User: A serine in an Asp-Ser-Met motif stands out on my target, a bacterial carrier domain-containing protein. How does this 94-residue minibinder meet it?

Target: MEELLTKVRTAFQSAFSIDPQTVTIDTVPSDVPAWDSMGHVTLASSLEQAFGLTFDVDDLMAMEDVKSICRVVQSKLGQVQRA

Starting binder: SDLAKAIRQKLLPRLRKISERLEGFLRDVEAKASAGAATEAEMLAELDRLMDGLDAAAASDGELDPLERQHLRGYVRPFRWWGRMMIRPIYRRQ

The two are predicted to dock like this:
Amino acid sequence: MEELLTKVRTAFQSAFSIDPQTVTIDTVPSDVPAWDSMGHVTLASSLEQAFGLTFDVDDLMAMEDVKSICRVVQSKLGQVQRA
Amino acid sequence: SDLAKAIRQKLLPRLRKISERLEGFLRDVEAKASAGAATEAEMLAELDRLMDGLDAAAASDGELDPLERQHLRGYVRPFRWWGRMMIRPIYRRQ
């Protein structure tokens, strides 16, 4: 979880140019001004880069907050490892 | 996929335009909710009309090839979802 959150924070820093330490498991879009609808697309790309993953539309629609992002990423990493 | 990522990069200006239309709409929703001028249900219906119009525009975009149009249309779902996700808390705060 902590290593996963560190990479998520790196993705937020890359996408939004913010201090990654301000991002916590409880962070929601209203906490991050740049996290609007276009910011969501940008963040998804940064997460793909940070984790070496590819997200589809349904994955984007599951990423409601940082907690949900972590769950989606964990699920996708588990799928990649089994493949 | 690498192809999907390449198409996304080409489509960025169109994705930004869709986002600008959605974000403008969401500011209107916040203003109307604060003023008591519209219900959540009315704004969700209006969001669907906005997104249907953007989908139709994407489907008929003559500057894109059919695969590019298909990919652009695929983004209507996550933008609509984003709009719905943002409208709900606006009204719960009222």
């Amino acid at each position: 979880m902590e290593e996963l959150l560190t990479k998520v924070r790196t993705a937020f820093q890359s996408a939004f140019s913010i201090d990654p330490q301000t991002v916590t498991i409880d962070t929601v879009p209203s906490d991050v001004p740049a996290w609007d609808s276009m910011g969501h697309v940008t963040l998804a790309s940064s997460l793909e880069q940070a984790f070496g993953l590819t997200f589809d539309v349904d994955d984007l629609m599951a990423m409601e907050d940082v907690k949900s992002i972590c769950r989606v990423v964990q699920s996708k990493l588990g799928q990649v490892q089994r493949a | 996929s690498d192809l999907a990522k390449a198409i996304r990069q080409k489509l960025l200006p169109r994705l930004r335009k869709i986002s600008e239309r959605l974000e403008g709409f969401l500011r209107d929703v916040e203003a109307k909710a604060s003023a008591g001028a519209a219900t959540e249900a009315e704004m969700l219906a209006e969001l669907d009309r906005l997104m249907d119009g953007l989908d139709a525009a994407a489907a008929s975009d003559g500057e894109l090839d059919p695969l590019e149009r298909q990919h652009l249309r695929g983004y209507v779902r996550p933008f609509r979802w984003w709009g719905r996700m943002m409208i709900r808390p606006i009204y719960r705060r009222q």

Expert: That is the target's Ser37, and binder helices 1 and 3 sit against it and the surrounding surface. All structures and binding outcomes here are computed predictions, and none is measured.

User: Each design modifies the running best, initially the starting binder. Swaps are always in the binder, and the partners they touch are the target's. Leu22 in helix 1 grazes Ser37, and Tyr75 in helix 3 rests on Val41. Does Leu22Ile with Tyr75Lys favour binding or disfavour it?

Expert: Strongly disfavours it, by prediction, and no reliable complex emerges. Lysine may suit nonpolar Val41 poorly, but either swap could be responsible.

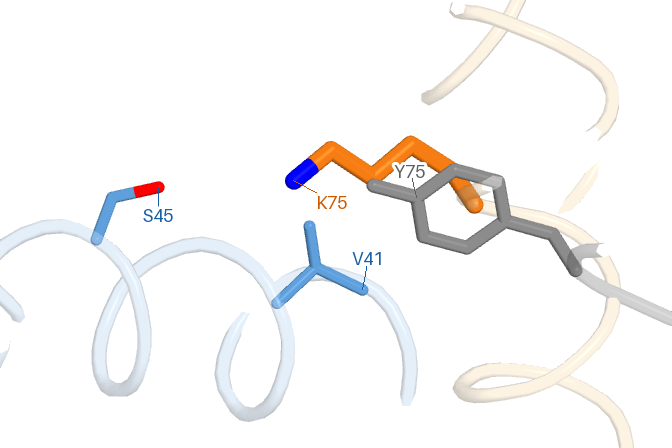
Tyr75Lys near Val41 and Ser45, with the old side chain gray, the new one orange and target residues blue. Only one of the repeated predictions is pictured each time, with dashes for its possible hydrogen bonds; the text follows the consensus of the predictions, so the two can differ.

User: In helix 1, Lys5 brushes Glu48, Leu53 and Thr54, while Arg16 lies against Met38. True or false: Lys5Arg with Arg16Gly weakens predicted binding.

Expert: True. Arg5 only skims Gln49, and Gly16 hardly reaches Met38. Glycine removes packing and may loosen the helix, though its effect isn't isolated.

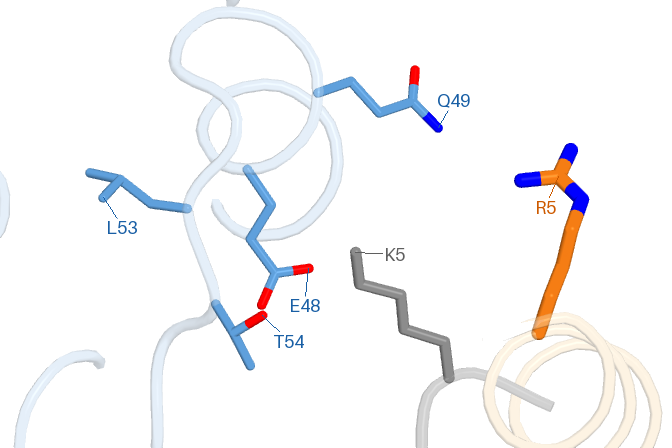
Lys5Arg with target Glu48, Gln49, Leu53 and Thr54.

User: I'm thinking about Leu54Phe in helix 2, where the leucine has no lasting partner. Worth it?

Expert: Probably not; binding is predicted to fall. Phenylalanine finds no partner either, so contacts don't explain it. Its bulk might disturb the binder's own packing.

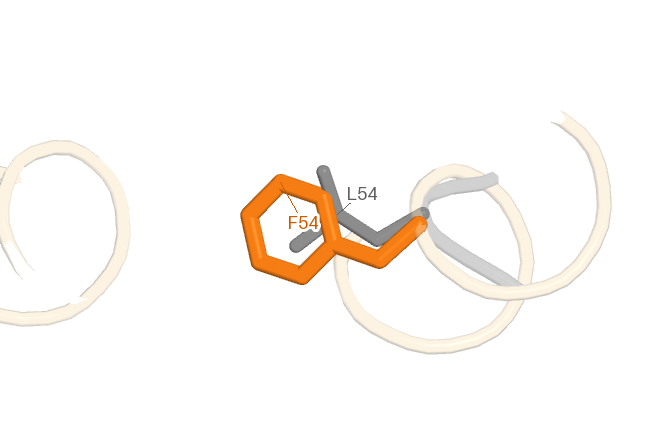
Leu54Phe, with no target residue close enough to draw.

User: The binder's Asp61 sits in a loop, without steady target contact. Does Asp61Glu help or hurt?

Expert: It helps predicted binding, and this design becomes the running best. Glu61 keeps the charge and also stays off the target, leaving the gain unexplained.

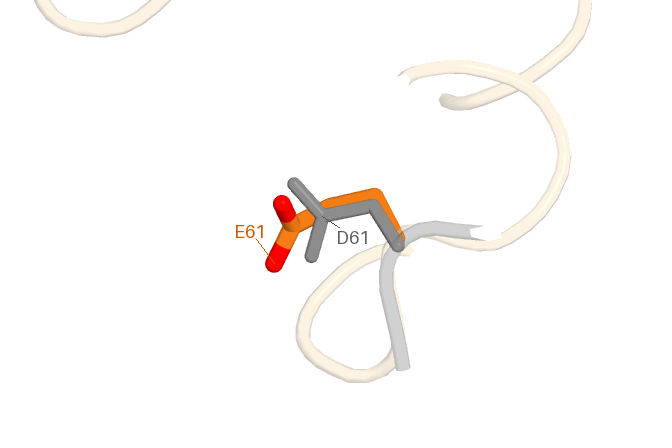
Asp61Glu, with no target residue in range.

User: In helix 1, Arg8 forms a salt bridge with Glu48, and Leu15 presses on Met38. True or false: Arg8Leu with Leu15Gln makes a weaker binder in the model.

Expert: True, much weaker, with no dependable binding pose predicted. One swap removes a charge pair and the other puts a polar group beside methionine; either could be costly.

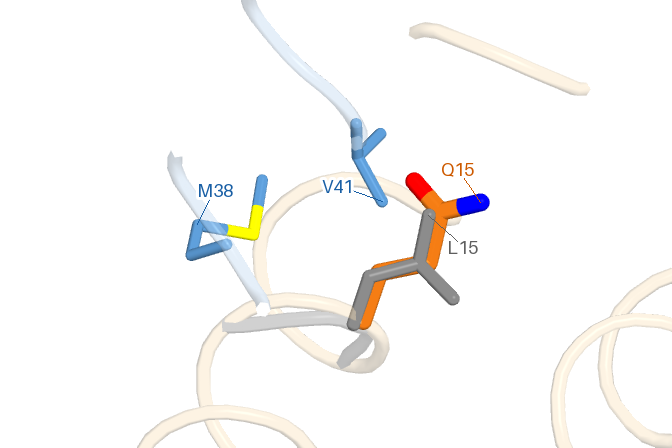
Leu15Gln by target Met38 and Val41, with the variant laid onto the earlier design's pose.

User: Lys5 now has no steady partner, and Phe79 in helix 3 leans on Ser37. Is Lys5Tyr with Phe79Tyr worth it?

Expert: Probably not; weaker binding is expected. Tyr5 stays free, Tyr79 still leans on Ser37, and the binder's Met86 loses Pro29. The added hydroxyl at 79 gains no hydrogen bond and may be awkward to bury, but the swaps can't be separated.

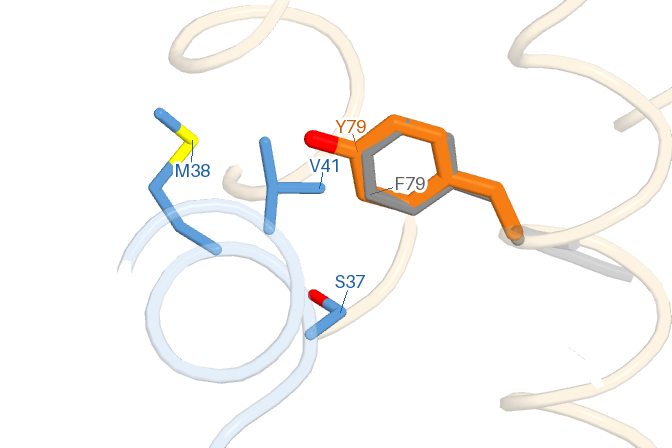
Phe79Tyr beside target Ser37, Met38 and Val41.

User: At those same positions, does Lys5Ala with Phe79His favour binding or disfavour it?

Expert: Predicted binding drops sharply, and the binder can't be placed with confidence. Both replacements for Phe79 are more polar, suggesting a preference for a nonpolar ring, although Lys5 changes each time too.

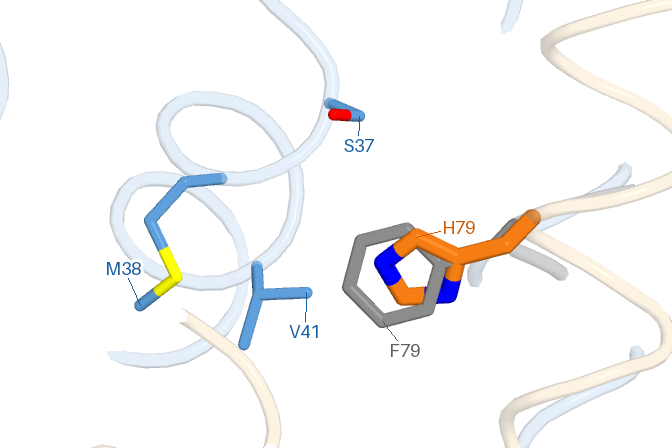
Phe79His with target Ser37, Met38 and Val41.

User: Met85 in helix 3 lies along Glu64. True or false: Met85Arg weakens predicted binding.

Expert: False; it barely shifts, and the running best stands. Arg85 keeps the packing and hydrogen-bonds to Glu64's backbone, while the binder's Met86 loses Pro29. A long, flexible side chain may be enough here.

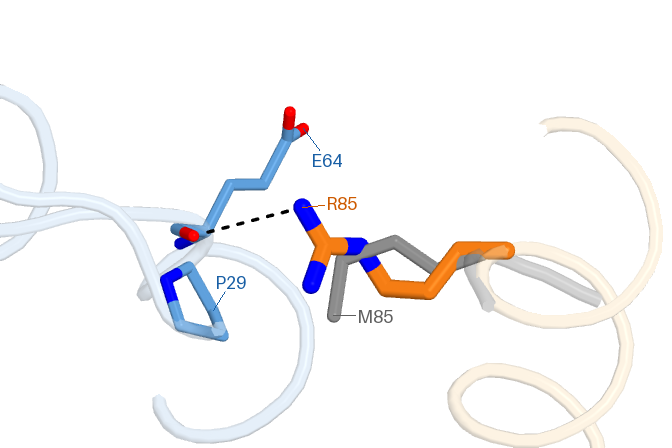
Met85Arg near target Pro29 and Glu64.

User: Arg16 only grazes Met38 in the running best. Would Arg16Phe be worthwhile?

Expert: Probably not; the prediction is weaker binding. Phe16 does settle against Met38, while the binder's Met86 again leaves Pro29. With the glycine design also worse, arginine may offer something beyond packing, perhaps helix stability.

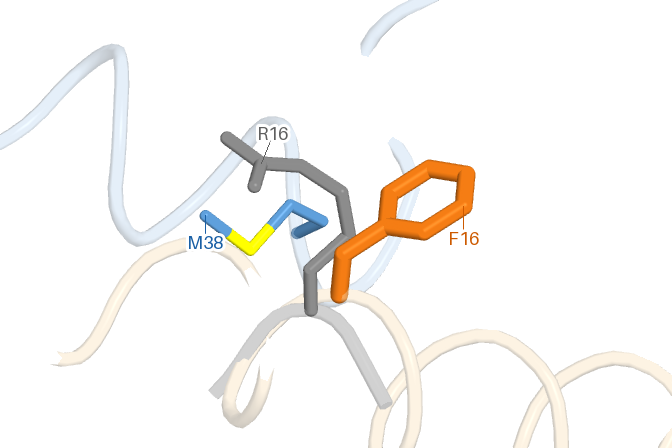
Arg16Phe next to target Met38.

User: Trp81 in helix 3 covers His40, Leu60, Met61 and Glu64, and hydrogen-bonds to Met61's backbone. Which way does Trp81Tyr move binding?

Expert: Far down, according to the model. Tyr81 retains Met61 and Glu64 and hydrogen-bonds to the latter, but loses His40, Leu60 and the bond to Met61. Elsewhere, the binder's Lys5 gains Glu48 and its Met86 loses Pro29. The smaller ring probably can't replace the indole's breadth and NH donor.

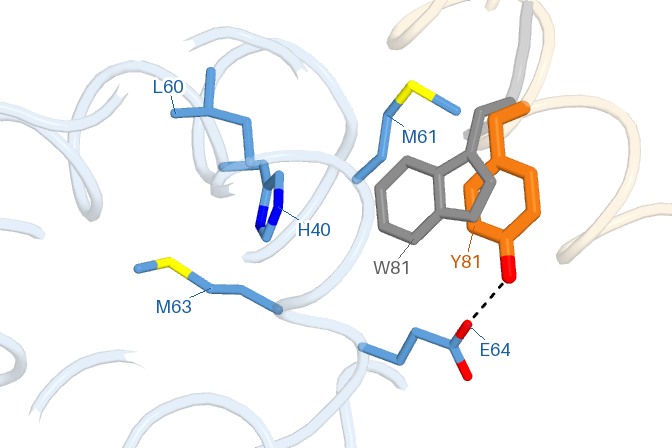
Trp81Tyr among target His40, Leu60, Met61, Met63 and Glu64.

User: Leu12 in helix 1 just reaches Met38. True or false: Leu12Phe lowers predicted affinity.

Expert: False; it stays about level, and the swap isn't kept. Phe12 makes fuller contact with Met38, so there seems to be room but little reward for filling it.

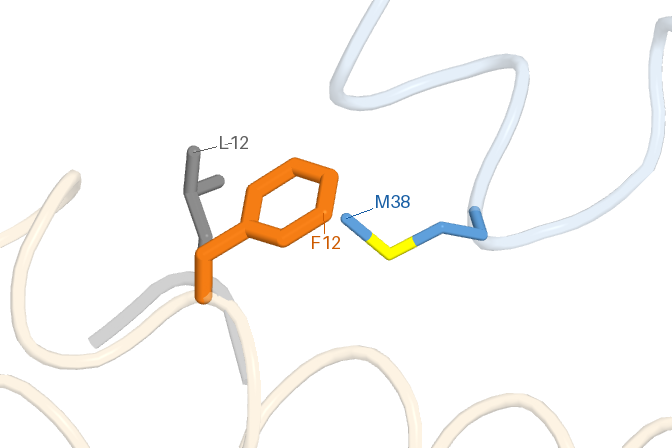
Leu12Phe beside target Met38.

User: Trp82 in helix 3 spans Pro29, Trp35, Asp36, Ser37 and His40. Is Trp82Tyr worth trying?

Expert: Probably not; a large loss is predicted, with no trustworthy arrangement of the two proteins. This broad patch likely needs tryptophan's fused rings.

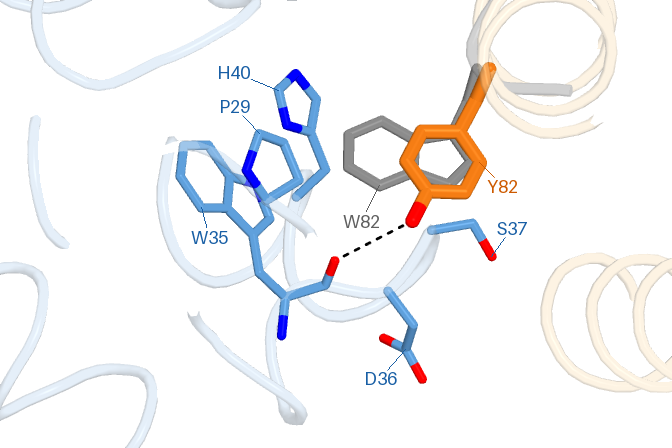
Trp82Tyr with target Pro29, Trp35, Asp36, Ser37 and His40.

User: Ser19 in helix 1 touches Met38 and hydrogen-bonds to its backbone and to Ser37. Does Ser19Ala favour binding or disfavour it?

Expert: Disfavours it, the model says. Ala19 still touches Met38, and the binder's Lys5 picks up Glu48, but both hydrogen bonds vanish with the hydroxyl. That is the likely cost.

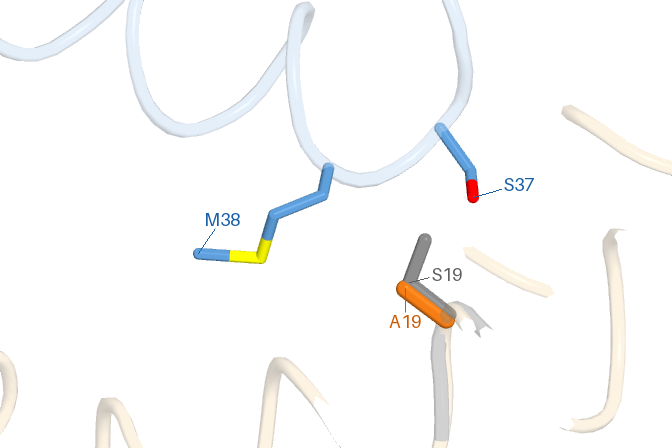
Ser19Ala by target Ser37 and Met38.

User: True or false, for that same serine: Ser19Leu weakens predicted binding.

Expert: True, and by a lot; no convincing complex forms. Leucine lacks the hydroxyl, as alanine does, and probably also crowds a tight spot.

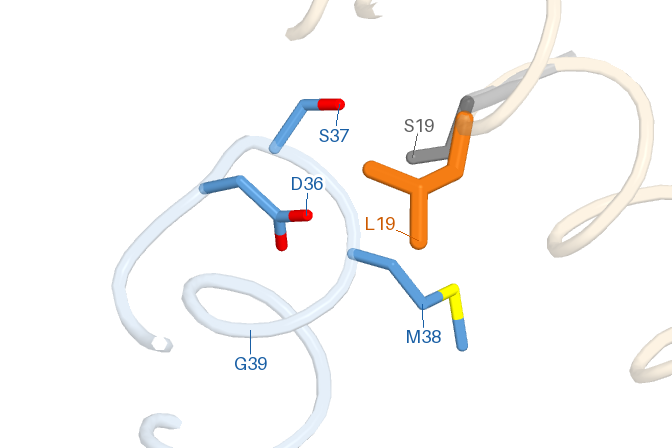
Ser19Leu near target Asp36, Ser37, Met38 and Gly39, with the variant superimposed on the earlier design's pose.

User: Glu23 in helix 1 hydrogen-bonds to Ser37's side chain and backbone, and lies against the similarly charged Asp36. I'm considering Glu23Ser. Worth it?

Expert: Probably not; predicted binding falls steeply. Ser23 merely brushes Asp36, the bonds to Ser37 are gone, and the binder's Trp81 loses Leu60. Glutamate's reach and hydrogen bonding apparently outweigh any repulsion.

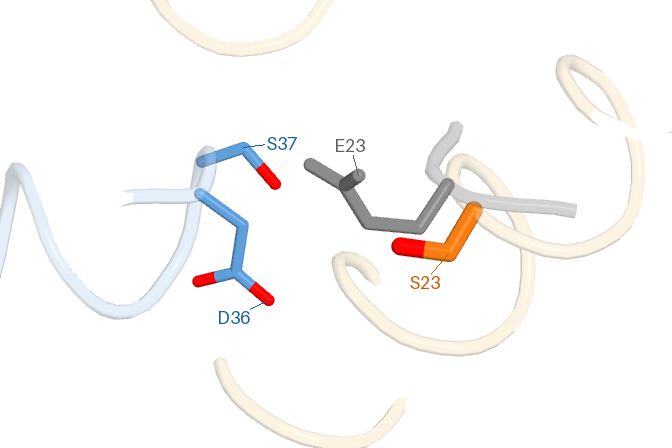
Glu23Ser with target Asp36 and Ser37.

User: Ser19 bonds to Ser37 and Met38, while Pro78 in helix 3 rests on Val57 and Met61. Does Ser19Val with Pro78Lys help or hurt?

Expert: It hurts predicted binding badly, leaving the pose uncertain. Losing Ser19's hydroxyl could account for much of that, as the earlier swaps suggest, so lysine at 78 can't be judged alone.

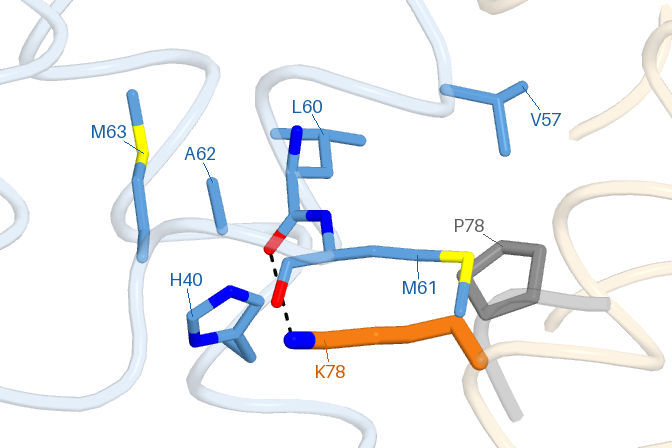
Pro78Lys among target His40, Val57, Leu60, Met61, Ala62 and Met63.

User: Neither Leu3 nor Glu30, both in helix 1, holds a target contact. True or false: Leu3Gln with Glu30Asp makes a weaker binder in the model.

Expert: False, it is predicted to be stronger, and both swaps join Glu61 in the running best. Neither new residue engages the target, but the binder's Lys5 gains a hydrogen bond to Thr54. The benefit may be indirect and can't be assigned to either swap.

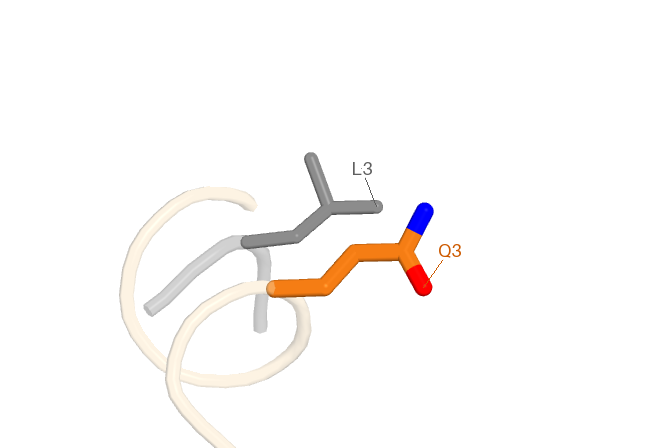
Leu3Gln, with no target residue near enough to show.

User: Pro78 still rests on Val57 and Met61. What about Pro78Tyr: worth it?

Expert: Probably, yes. A gain in binding is predicted, making this the running best. Tyr78 lies against His40, Val41, Leu60 and Met61 and hydrogen-bonds to Ser37's backbone. The binder's Arg8 adds bonds to Ser45 and Phe55's backbone, while its Lys5 loses the Thr54 bond, Arg77 leaves Met61 and Trp81 leaves His40. The ring likely fills a largely nonpolar hollow that proline can't, and removing proline may also steady the helix.

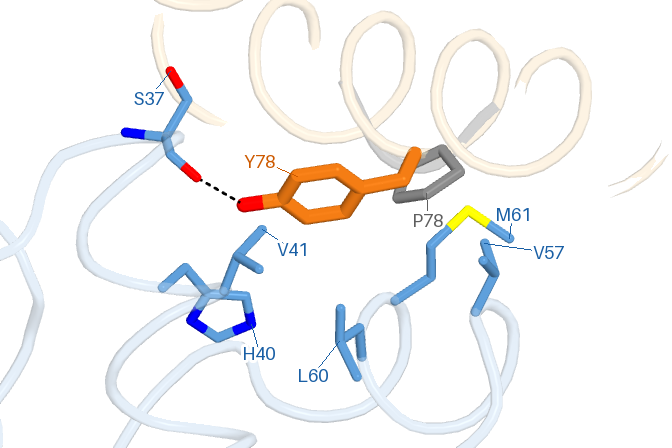
Pro78Tyr with target Ser37, His40, Val41, Val57, Leu60 and Met61.

User: Which design is best overall?

Expert: That one, carrying Leu3Gln, Glu30Asp, Asp61Glu and Pro78Tyr. It is predicted to bind far better than the start, with a confidently modelled interface.

Final binder: SDQAKAIRQKLLPRLRKISERLEGFLRDVDAKASAGAATEAEMLAELDRLMDGLDAAAASEGELDPLERQHLRGYVRYFRWWGRMMIRPIYRRQ

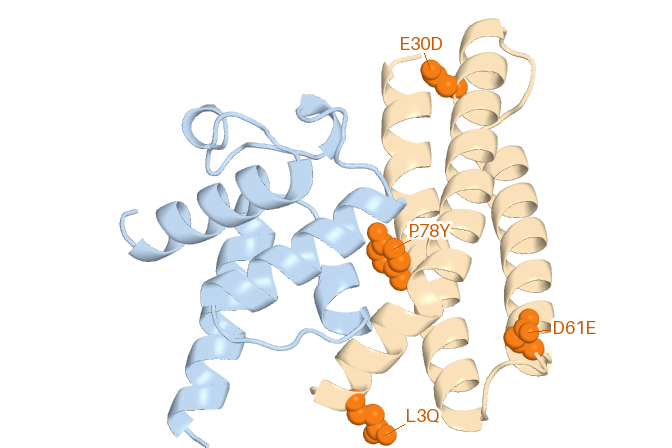
The final complex, with the target pale blue, the binder pale orange and side chains that differ from the start as orange spheres.

User: So what does this target want from a binder?

Expert: The predictions favour hydrogen bonds around the target's Ser37, flanked by large aromatic rings. On binder helix 1, that means a small hydroxyl at 19 and a far-reaching acceptor, glutamate, at 23. On helix 3, it means tyrosine at 78 against His40, Val41, Leu60 and Met61, tryptophan at 81 over Leu60 and Met61, and tryptophan at 82 across Pro29, Trp35 and their neighbours.

The predictions also lean toward keeping the binder's Arg16. They support its Arg8 opposite Glu48, Leu15 on Met38, Tyr75 on Val57 and Phe79 on Ser37 less firmly, since those change only in paired swaps. Binder positions 12 and 85 show some tolerance.

They argue against shrinking either tryptophan, shortening Glu23, or putting a nonpolar side chain at 19, especially a bulky one. Extra packing on the target's Met38 brings no predicted gain, while changes away from the interface can shift predicted binding either way.